Redesigning a helical minibinder against a phosphoribosyltransferase domain

The binder covered a surface formed by a helix, several strands and the neighboring loops of a phosphoribosyltransferase domain-containing protein from unclassified Planctomycetota. The middle of this surface was largely hydrophobic, with lysine and arginine side chains around its rim. The binder, 74 residues long, lay against it with two helices. All structures and binding effects described here came from computation, and none was measured.

Target sequence: MPNEIGETLITAEAIAERVCGLGATLSDVYAGRQPVIVAIMKGCVPFLADLVRAWPGPMHLEFVSAESYEGTQAGKMRLSLPTGFAHRVAGHHVLVVDDIYDTGATLNTVCDAIAALDPADLRTLVLLRKRLALPPVPSDAPLREPDWVGFDIEDRFVIGYGLDHNGLYRNLPYLAALRQG

Starting binder sequence: NEEIEEDEELIEVLEEAIEMLEDFIEDYKEEVEEEENPEIKEMMKEKLEPLENFLGDLKEWLEETKEQLEERKQ

Predicted complex (target, then binder):
């Protein structure tokens, strides 16, 4: 198991510094408002918690779950929304937070669903943006780029800081590549 | 059953999210107790409130989903 932890990509210290900067920046962007932060469960939880600590302004925290359908509906996403979610986002300044952006499928699905609920505005933040080796396949849906990115990284399998392999390594305080022989 | 599988998947997601957040809050509470400057300590305590509320909301959603799952299995 410890041999699966490969190269450190982003240290705990670098994460803390970046999150501190993001908290200050976003607090200024939303100054005078009470944004609704919508976390896409579950890998972004440590990032979200650190962001809350770094963000001096007021906020509301909300959550959704987005999971891929297996096999029969490749590329489709299943959304789960808490009871009363629509009322809590309607008319509010919404920031969607996710752990990893690669193709944009998750972010597009969640943001399209929230946009249909008439928020005052809608912005996006991801901890990691992967640089894909090949361009995405063309789609008739517009791709949503994140408004803020914690770190740009290469197309690697990443563990730590909420990201897992087989339920393991979420508790690492840094981000590492999974060692695959 | 597809609906049962969906409930079970969401329960797992919520349980893992709750565990991560509980661990974070526990560690942060230790940091608060170790802080010697009382003004800084009080500011740190204020940051716990939104996190504790979020934890409570996740636990409520988990309970609702478990109740829904039990109803579907009957």
């Amino acid at each position: 198991m410890p041999n699966e932890i490969g190269e450190t990509l982003i240290t705990a210290e670098a994460i803390a510094e970046r999150v501190c900067g993001l908290g200050a920046t976003l607090s200024d962007v939303y100054a005078g408002r009470q944004p609704v932060i919508v976390a896409i469960m579950k890998g972004c939880v440590p990032f979200l918690a650190d962001l809350v600590r770094a963000w001096p302004g007021p906020m509301h925290l909300e959550f959704v779950s987005a999971e891929s359908y297996e096999g029969t509906q490749a590329g489709k996403m299943r959304l789960s929304l808490p009871t009363g979610f629509a009322h809590r986002v309607a008319g509010h300044h919404v920031l969607v937070v996710d752990d990893i952006y690669d193709t944009g499928a998750t972010l597009n699905t969640v943001c399209d669903a929230i946009a249909a609920l008439d928020p005052a505005d809608l912005r996006t933040l991801v901890l990691l943006r992967k640089r894909l080796a090949l361009p995405p396949v063309p789609s008739d849906a517009p791709l949503r780029e994140p408004d803020w990115v914690g770190f740009d990284i290469e197309d690697r399998f990443v563990i730590g800081y909420g990201l897992d392999h087989n339920g393991l390594y979420r508790n690492l305080p840094y981000l590492a590549a999974l060692r695959q022989g | 059953n597809e609906e049962i599988e969906e409930d079970e998947e969401l329960i797992e997601v919520l349980e893992e999210a709750i565990e991560m957040l509980e661990d974070f809050i526990e560690d942060y509470k230790e940091e608060v107790e170790e802080e010697e400057n009382p003004e800084i300590k009080e500011m740190m305590k204020e940051k716990l409130e939104p996190l504790e509320n979020f934890l409570g909301d996740l636990k409520e959603w988990l309970e609702e989903t478990k109740e829904q799952l039990e109803e579907r299995k009957q």

In the starting model, the binder's first helix ran from the target's Arg78, past Lys42 and Arg170, to Arg53, forming salt bridges through its glutamates. Its second helix lay across the target's Val52, Leu61 and Phe63. Each design was made from the running best, initially this starting binder, and compared with it.

1. Variant E64L behaved in the prediction as a compromised binder. Glu64, on the binder's second helix, had only grazed the target's Thr83, and leucine made no lasting contact at all. So faint an interaction hardly explained the loss, although a hydrophobic side chain with nothing to bury itself against may have been a poor choice at this edge. The change was dropped.

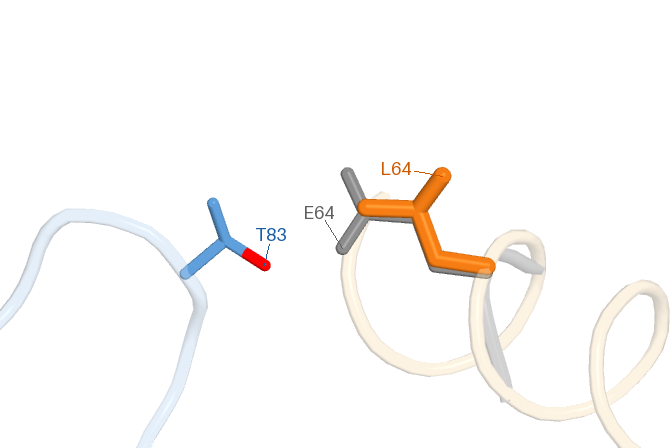
E64L is shown near the target's Thr83, with the old side chain in gray, the new one in orange and target residues in blue. Dashes in these pictures mark polar contacts in a single prediction; the description keeps to bonds found in a majority of the models.

2. As a result of P50R, L51M and D57L, all on the second helix, predicted affinity fell sharply. The binder's Pro50 had lightly touched the target's Val52 and Leu61, its Leu51 had rested on Ala49 and Val52, and its Asp57 had lain against Phe63. The variant could not be placed reliably on the target, so its new contacts were unknown. A long, charged arginine may have been hard to accommodate beside this hydrophobic patch, but the three changes could not be judged separately. None was kept.

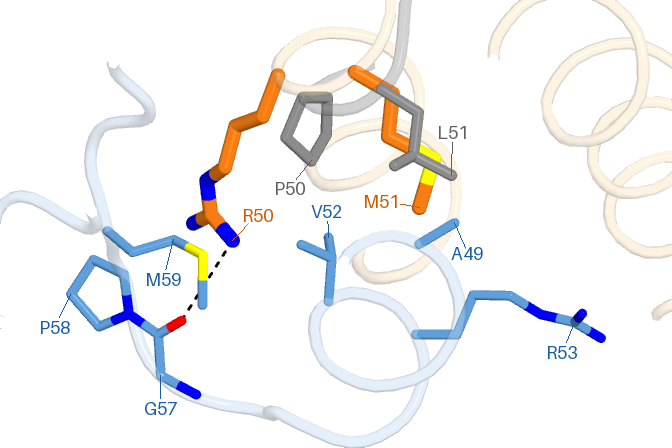
P50R and L51M are shown with the target's Ala49, Val52, Arg53 and Met59.

3. Together, Y28V, L51S and D57E were predicted to strongly disfavor complex formation. On the first helix, the binder's Tyr28 had leaned on the target's Arg53, while on the second, Leu51 and Asp57 had met the target's Ala49, Val52 and Phe63. Again no dependable model of the complex emerged. A small, polar serine would cover Ala49 and Val52 poorly, and both this design and the previous one had replaced Leu51. Both had also replaced Asp57, however, so the blame remained uncertain. The starting binder remained the running best.

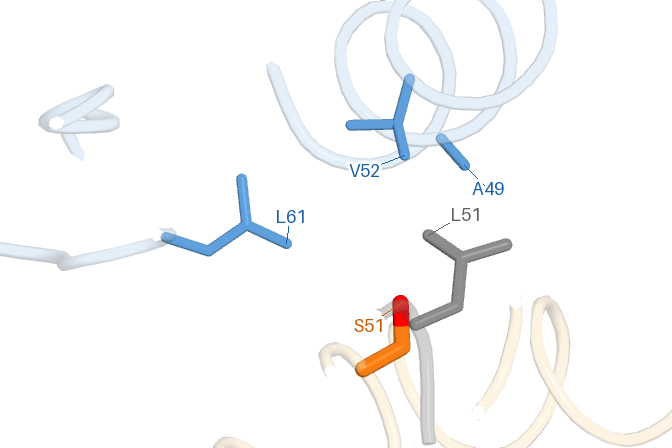
L51S is shown with the target's Ala49, Val52 and Leu61.

4. Introducing E16Y greatly lowered predicted binding. Glu16, on the binder's first helix, had formed salt bridges with the target's Lys42 and Arg170. Tyrosine still lay against both, but had no negative charge to pair with them. Contacts also shifted elsewhere: the binder's Met20 left the target's Arg170, and its Phe24 left Asp50. The result suggested that this basic site needed an acid and that packing alone was no substitute. Glu16 was retained.

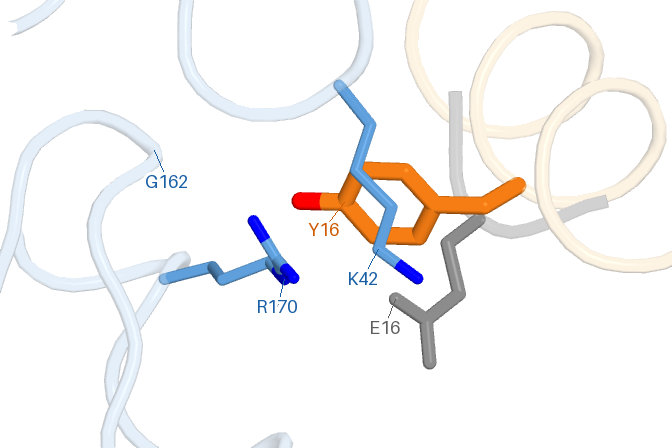
E16Y is shown with the target's Lys42, Gly162 and Arg170.

5. Variant E2N was modelled as a binder roughly equivalent to the running best. Glu2, at the beginning of the binder's first helix, had no persistent partner, and asparagine only brushed the target's Tyr69. Exchanging one polar side chain for another so far from the center of the interface apparently mattered little. The change was not adopted.

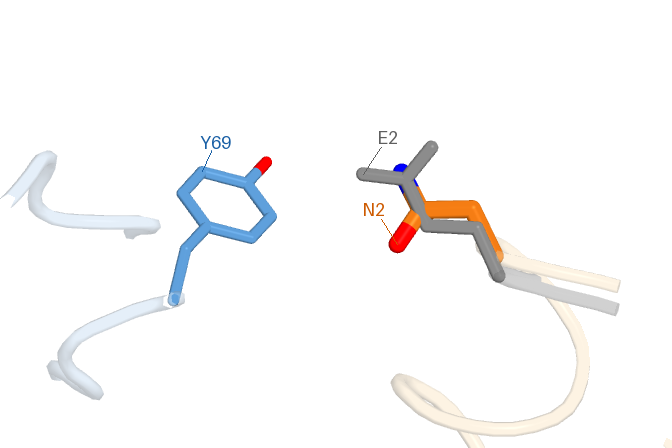
E2N is shown beside the target's Tyr69.

6. With L10Q, P50G and E64N, computed affinity dropped steeply. The binder's Leu10, on the first helix, had rested on the target's Ser80, whereas its Pro50 and Glu64 had made only glancing contacts, the former with Val52 and Leu61 and the latter with Thr83. The variant had no well-defined position on the target. Glutamine made a nonpolar contact residue polar, glycine could have loosened the second helix, and position 64 had already proved sensitive. Any of these might have contributed, and all three changes were discarded.

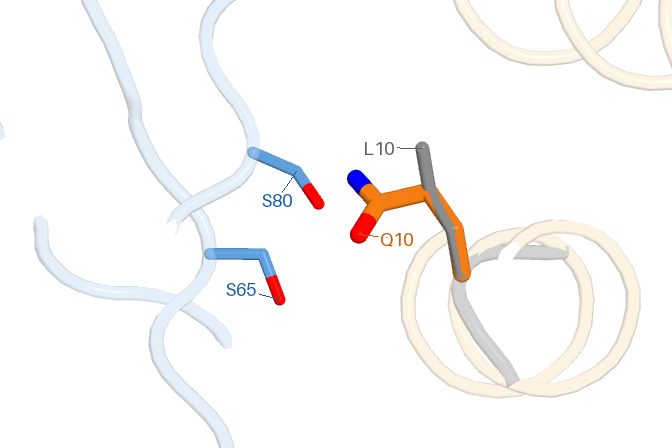
L10Q is shown near the target's Ser65 and Ser80, with the variant laid onto the earlier design's pose.

7. V13Y was expected to weigh heavily against complex formation. Val13, on the binder's first helix, had sat against the target's Lys42, close to the salt bridges made by the binder's Glu16. With tyrosine in its place, the prediction did not settle on a trustworthy arrangement. A plausible reading was that the broad, rigid ring could not fit the space beside the loop bearing Lys42. The change was rejected.

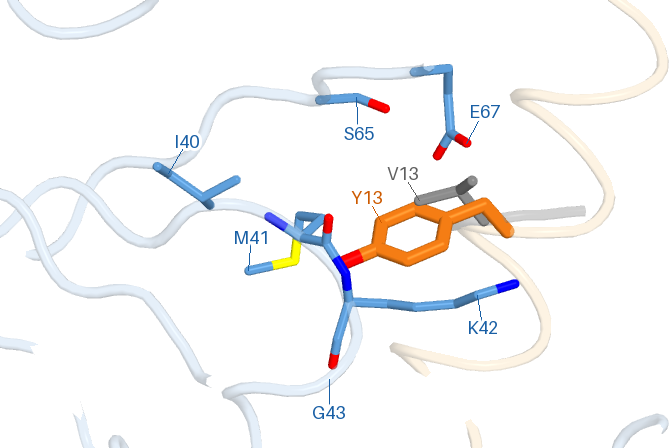
V13Y is shown among the target's Met41, Lys42, Ser65 and Glu67, with the variant laid onto the earlier design's pose.

8. Introducing M20L reduced modelled binding by a wide margin. Met20, midway along the binder's first helix, had reached the target's Lys42, Val45, Pro46 and Arg170. Leucine kept Val45 and Arg170 but lost the others. Although both side chains are hydrophobic, methionine is longer, unbranched and more flexible, and it probably followed this uneven surface more closely. Met20 stayed.

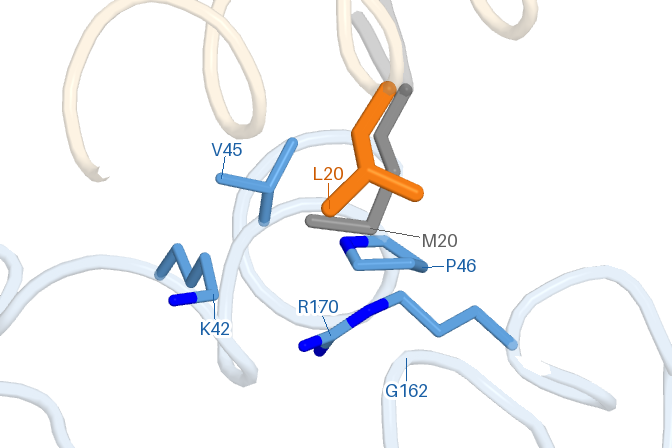
M20L is shown with the target's Lys42, Val45, Pro46 and Arg170.

9. Variant E6H behaved computationally as an improved binder. Glu6, early in the binder's first helix, had lain against the target's Arg78 and formed a salt bridge with it. Histidine kept the packing and made a hydrogen bond instead. Arg78 still had an acidic partner, since the binder's Glu3 formed a salt bridge as the one from Glu9 disappeared. The flat, polar ring may have suited the arginine well while a neighbor supplied the charge. E6H was carried forward in the new running best.

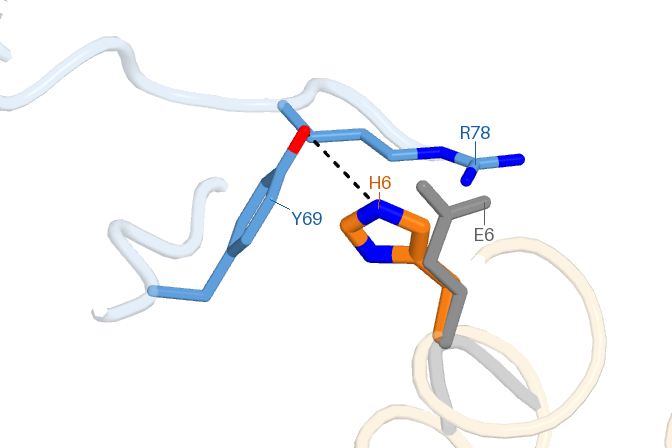
E6H is shown with the target's Tyr69 and Arg78.

10. As a result of E16R, predicted affinity decreased markedly. Arginine still lay against the target's Lys42 and Arg170, but the salt bridges of the binder's Glu16 were gone, and a positive charge now sat close to Arg170. The binder's Glu3 also lost its salt bridge to the target's Arg78, and its Met20 slipped off Lys42. Taken with E16Y, this pointed to the negative charge as the important property at position 16. The running best was unchanged.

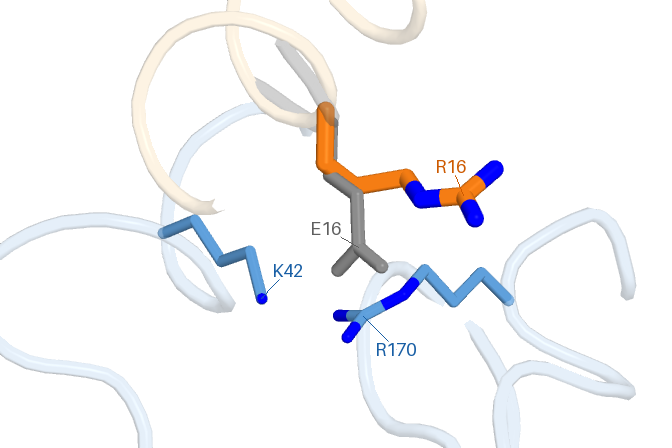
E16R is shown with the target's Lys42 and Arg170.

11. The pair Y28A and F54L likely favored complex formation, according to the prediction. Alanine at binder position 28 kept only a trace of the tyrosine's contact with the target's Arg53. On the second helix, Phe54 had touched the target's Met41, Leu48, Leu61 and Phe63, whereas leucine lay along the strand at Leu61, Glu62 and Phe63. The binder's Leu14 and Ala17 now reached Met41, its Val13 and Met20 moved off Lys42, and its Lys47 shifted a hydrogen bond from the backbone of the target's Trp55 to that of Arg53. Removing aromatic bulk may have let the helices settle differently, although neither change could be credited alone. Both entered the running best.

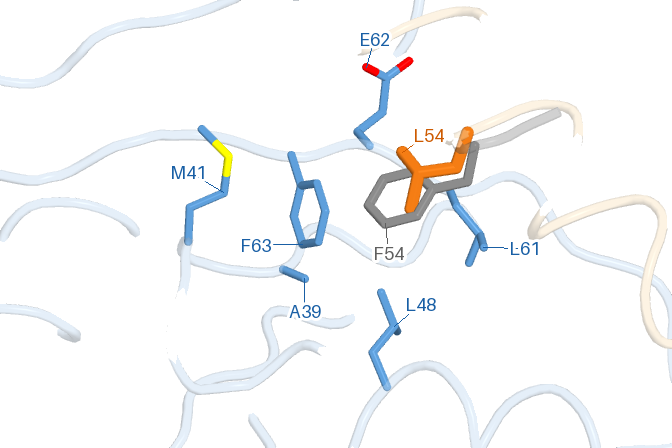
F54L is shown with the target's Met41, Leu48, Leu61, Glu62 and Phe63.

12. Introducing V13E, A17V and K47R raised predicted binding. The binder's Val13 and Ala17 had each touched only the target's Met41. Glu13 extended to Lys42 and Glu67 as well and hydrogen-bonded to Ser65, though it brought a like charge near Glu67. Unlike the tyrosine tried there earlier, glutamate was slender and flexible, which may have let it fit. Val17 spread across the target's Met41, Lys42, Val45 and Phe63, apparently filling space that alanine had left open. On the second helix, Arg47 kept the lysine's hydrogen bond to the backbone of the target's Arg53 and added contact with Pro56. The gain belonged to the set, and all three changes were carried forward.

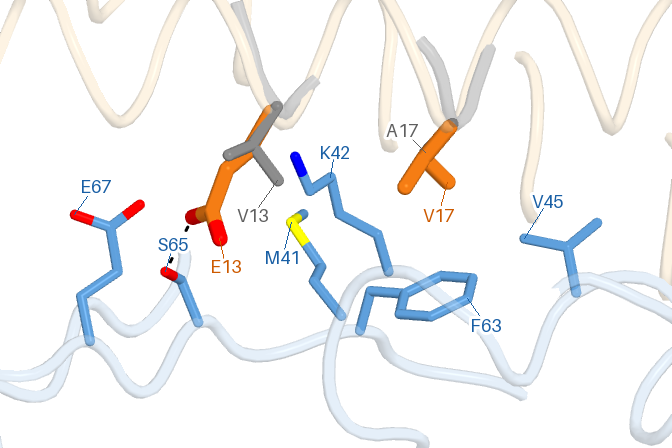
V13E and A17V are shown with the target's Met41, Lys42, Val45, Phe63, Ser65 and Glu67.

13. Variant P50I was predicted to bind about as well as the running best. By now the binder's Pro50 sat firmly on the target's Val52, Met59 and Leu61, and isoleucine covered the same residues. Nearby, the binder's Arg47 traded its hydrogen bond to the target's Arg53 backbone for bonds to the backbone of Val52 and Trp55. Either nonpolar side chain seemed adequate for this patch, and proline was kept.

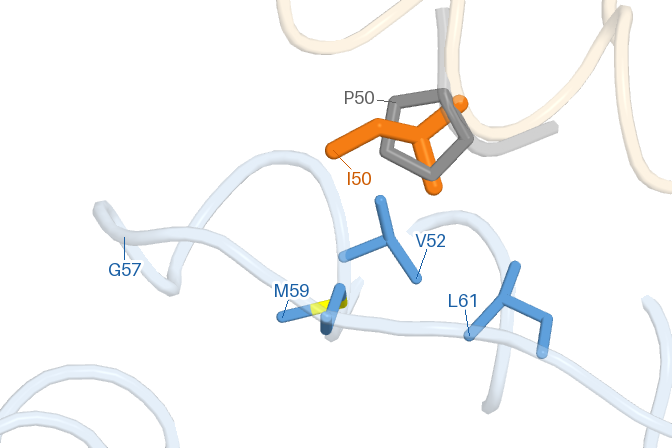
P50I is shown with the target's Val52, Met59 and Leu61.

14. After the reversion R47K, computed affinity held roughly steady. Lysine at binder position 47 still lay against the target's Arg53, gave up the contact with Pro56, and hydrogen-bonded to the backbone of Trp55 instead of Arg53. Both long, basic side chains could apparently find a backbone partner here. This suggested that the gain in design 12 had come mainly from V13E, A17V or both. Arg47 remained in the running best.

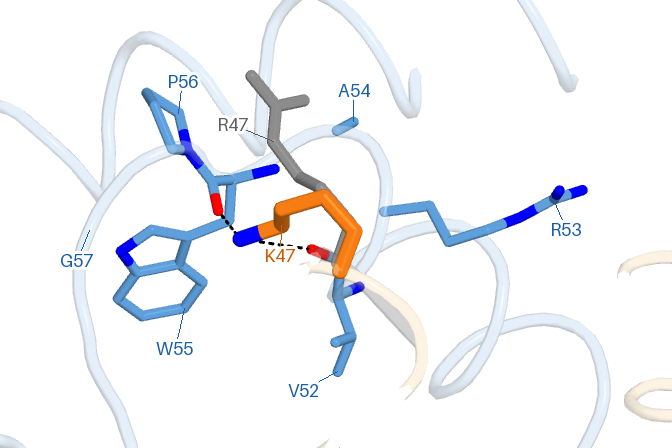
R47K is shown with the target's Arg53, Trp55 and Pro56.

15. In the model, R47W and W61I together strongly disfavored complex formation. The binder's Arg47 had bonded to the target's backbone at the end of a helix, and its Trp61 had spanned the target's Met41, Phe63, Val64, Ser80, Leu81 and Pro82. No credible bound arrangement was found for the variant. Isoleucine was probably too small to cover so broad a patch, and tryptophan at position 47 lacked the charge and flexibility of arginine or lysine. Either change could have been responsible, and neither was kept.

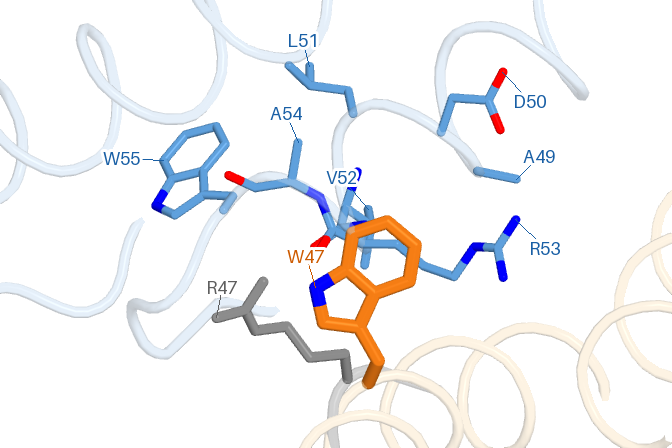
R47W is shown near the target's Val52, Arg53 and Trp55, with the variant laid onto the earlier design's pose.

16. Introducing M43F, P50I and N53D, all on the second helix, left predicted binding essentially intact. The binder's Met43 had made no regular contact, whereas phenylalanine reached the target's Pro56. Ile50 again matched proline on the target's Val52, Met59 and Leu61, and neither asparagine nor aspartate at binder position 53 engaged the target consistently. The added contact at the margin brought no evident net benefit, and the changes were set aside.

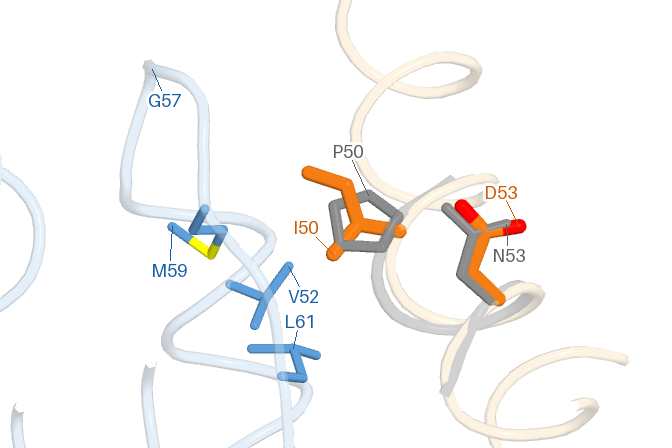
P50I and N53D are shown with the target's Val52, Met59 and Leu61.

Design 12 was therefore the best overall, carrying E6H, V13E, A17V, Y28A, K47R and F54L. It was predicted to bind far better than the starting binder, and its interface was modelled with confidence.

Final binder sequence: NEEIEHDEELIEELEEVIEMLEDFIEDAKEEVEEEENPEIKEMMKERLEPLENLLGDLKEWLEETKEQLEERKQ

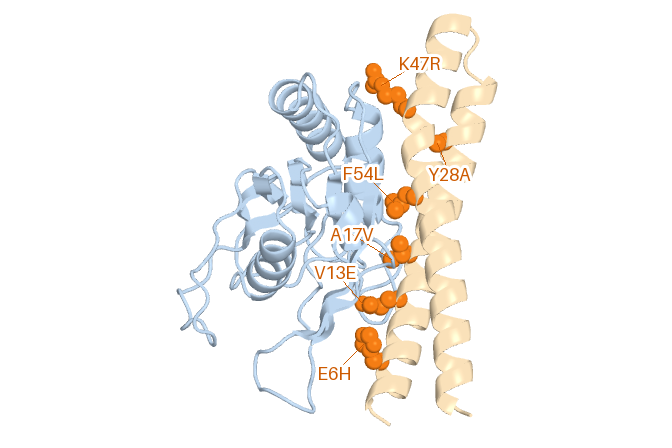
The final complex is shown with the target in pale blue, the binder in pale orange and the side chains that differ from the start as orange spheres.

The predictions favored a binder with a closely fitted hydrophobic center. The clearest single preference there was for methionine over leucine at binder position 20, against the target's Val45 and Arg170. The best design also placed Val17 by the target's Met41 and Val45, Phe24 and Leu51 by Ala49, Leu54 and Leu58 on Phe63, and the broad ring of Trp61 between Phe63 and Pro82. The evidence for these was less direct, since each was either changed only in combination or never varied. Binder position 50 accepted proline or isoleucine.

Around the rim, the predictions favored an acid at binder position 16 for the target's Lys42 and Arg170, and histidine at position 6 beside Arg78. Glutamate at position 13, facing the target's Ser65, was part of a favorable set, and arginine or lysine served equally at position 47 against the target's backbone. The changes to avoid were tyrosine at 13, loss or reversal of the charge at 16, and leucine at 20 or 64. Replacing the binder's Leu10, Leu51, Asp57 or Trp61 also called for caution, since every combination that did so was predicted to bind far worse.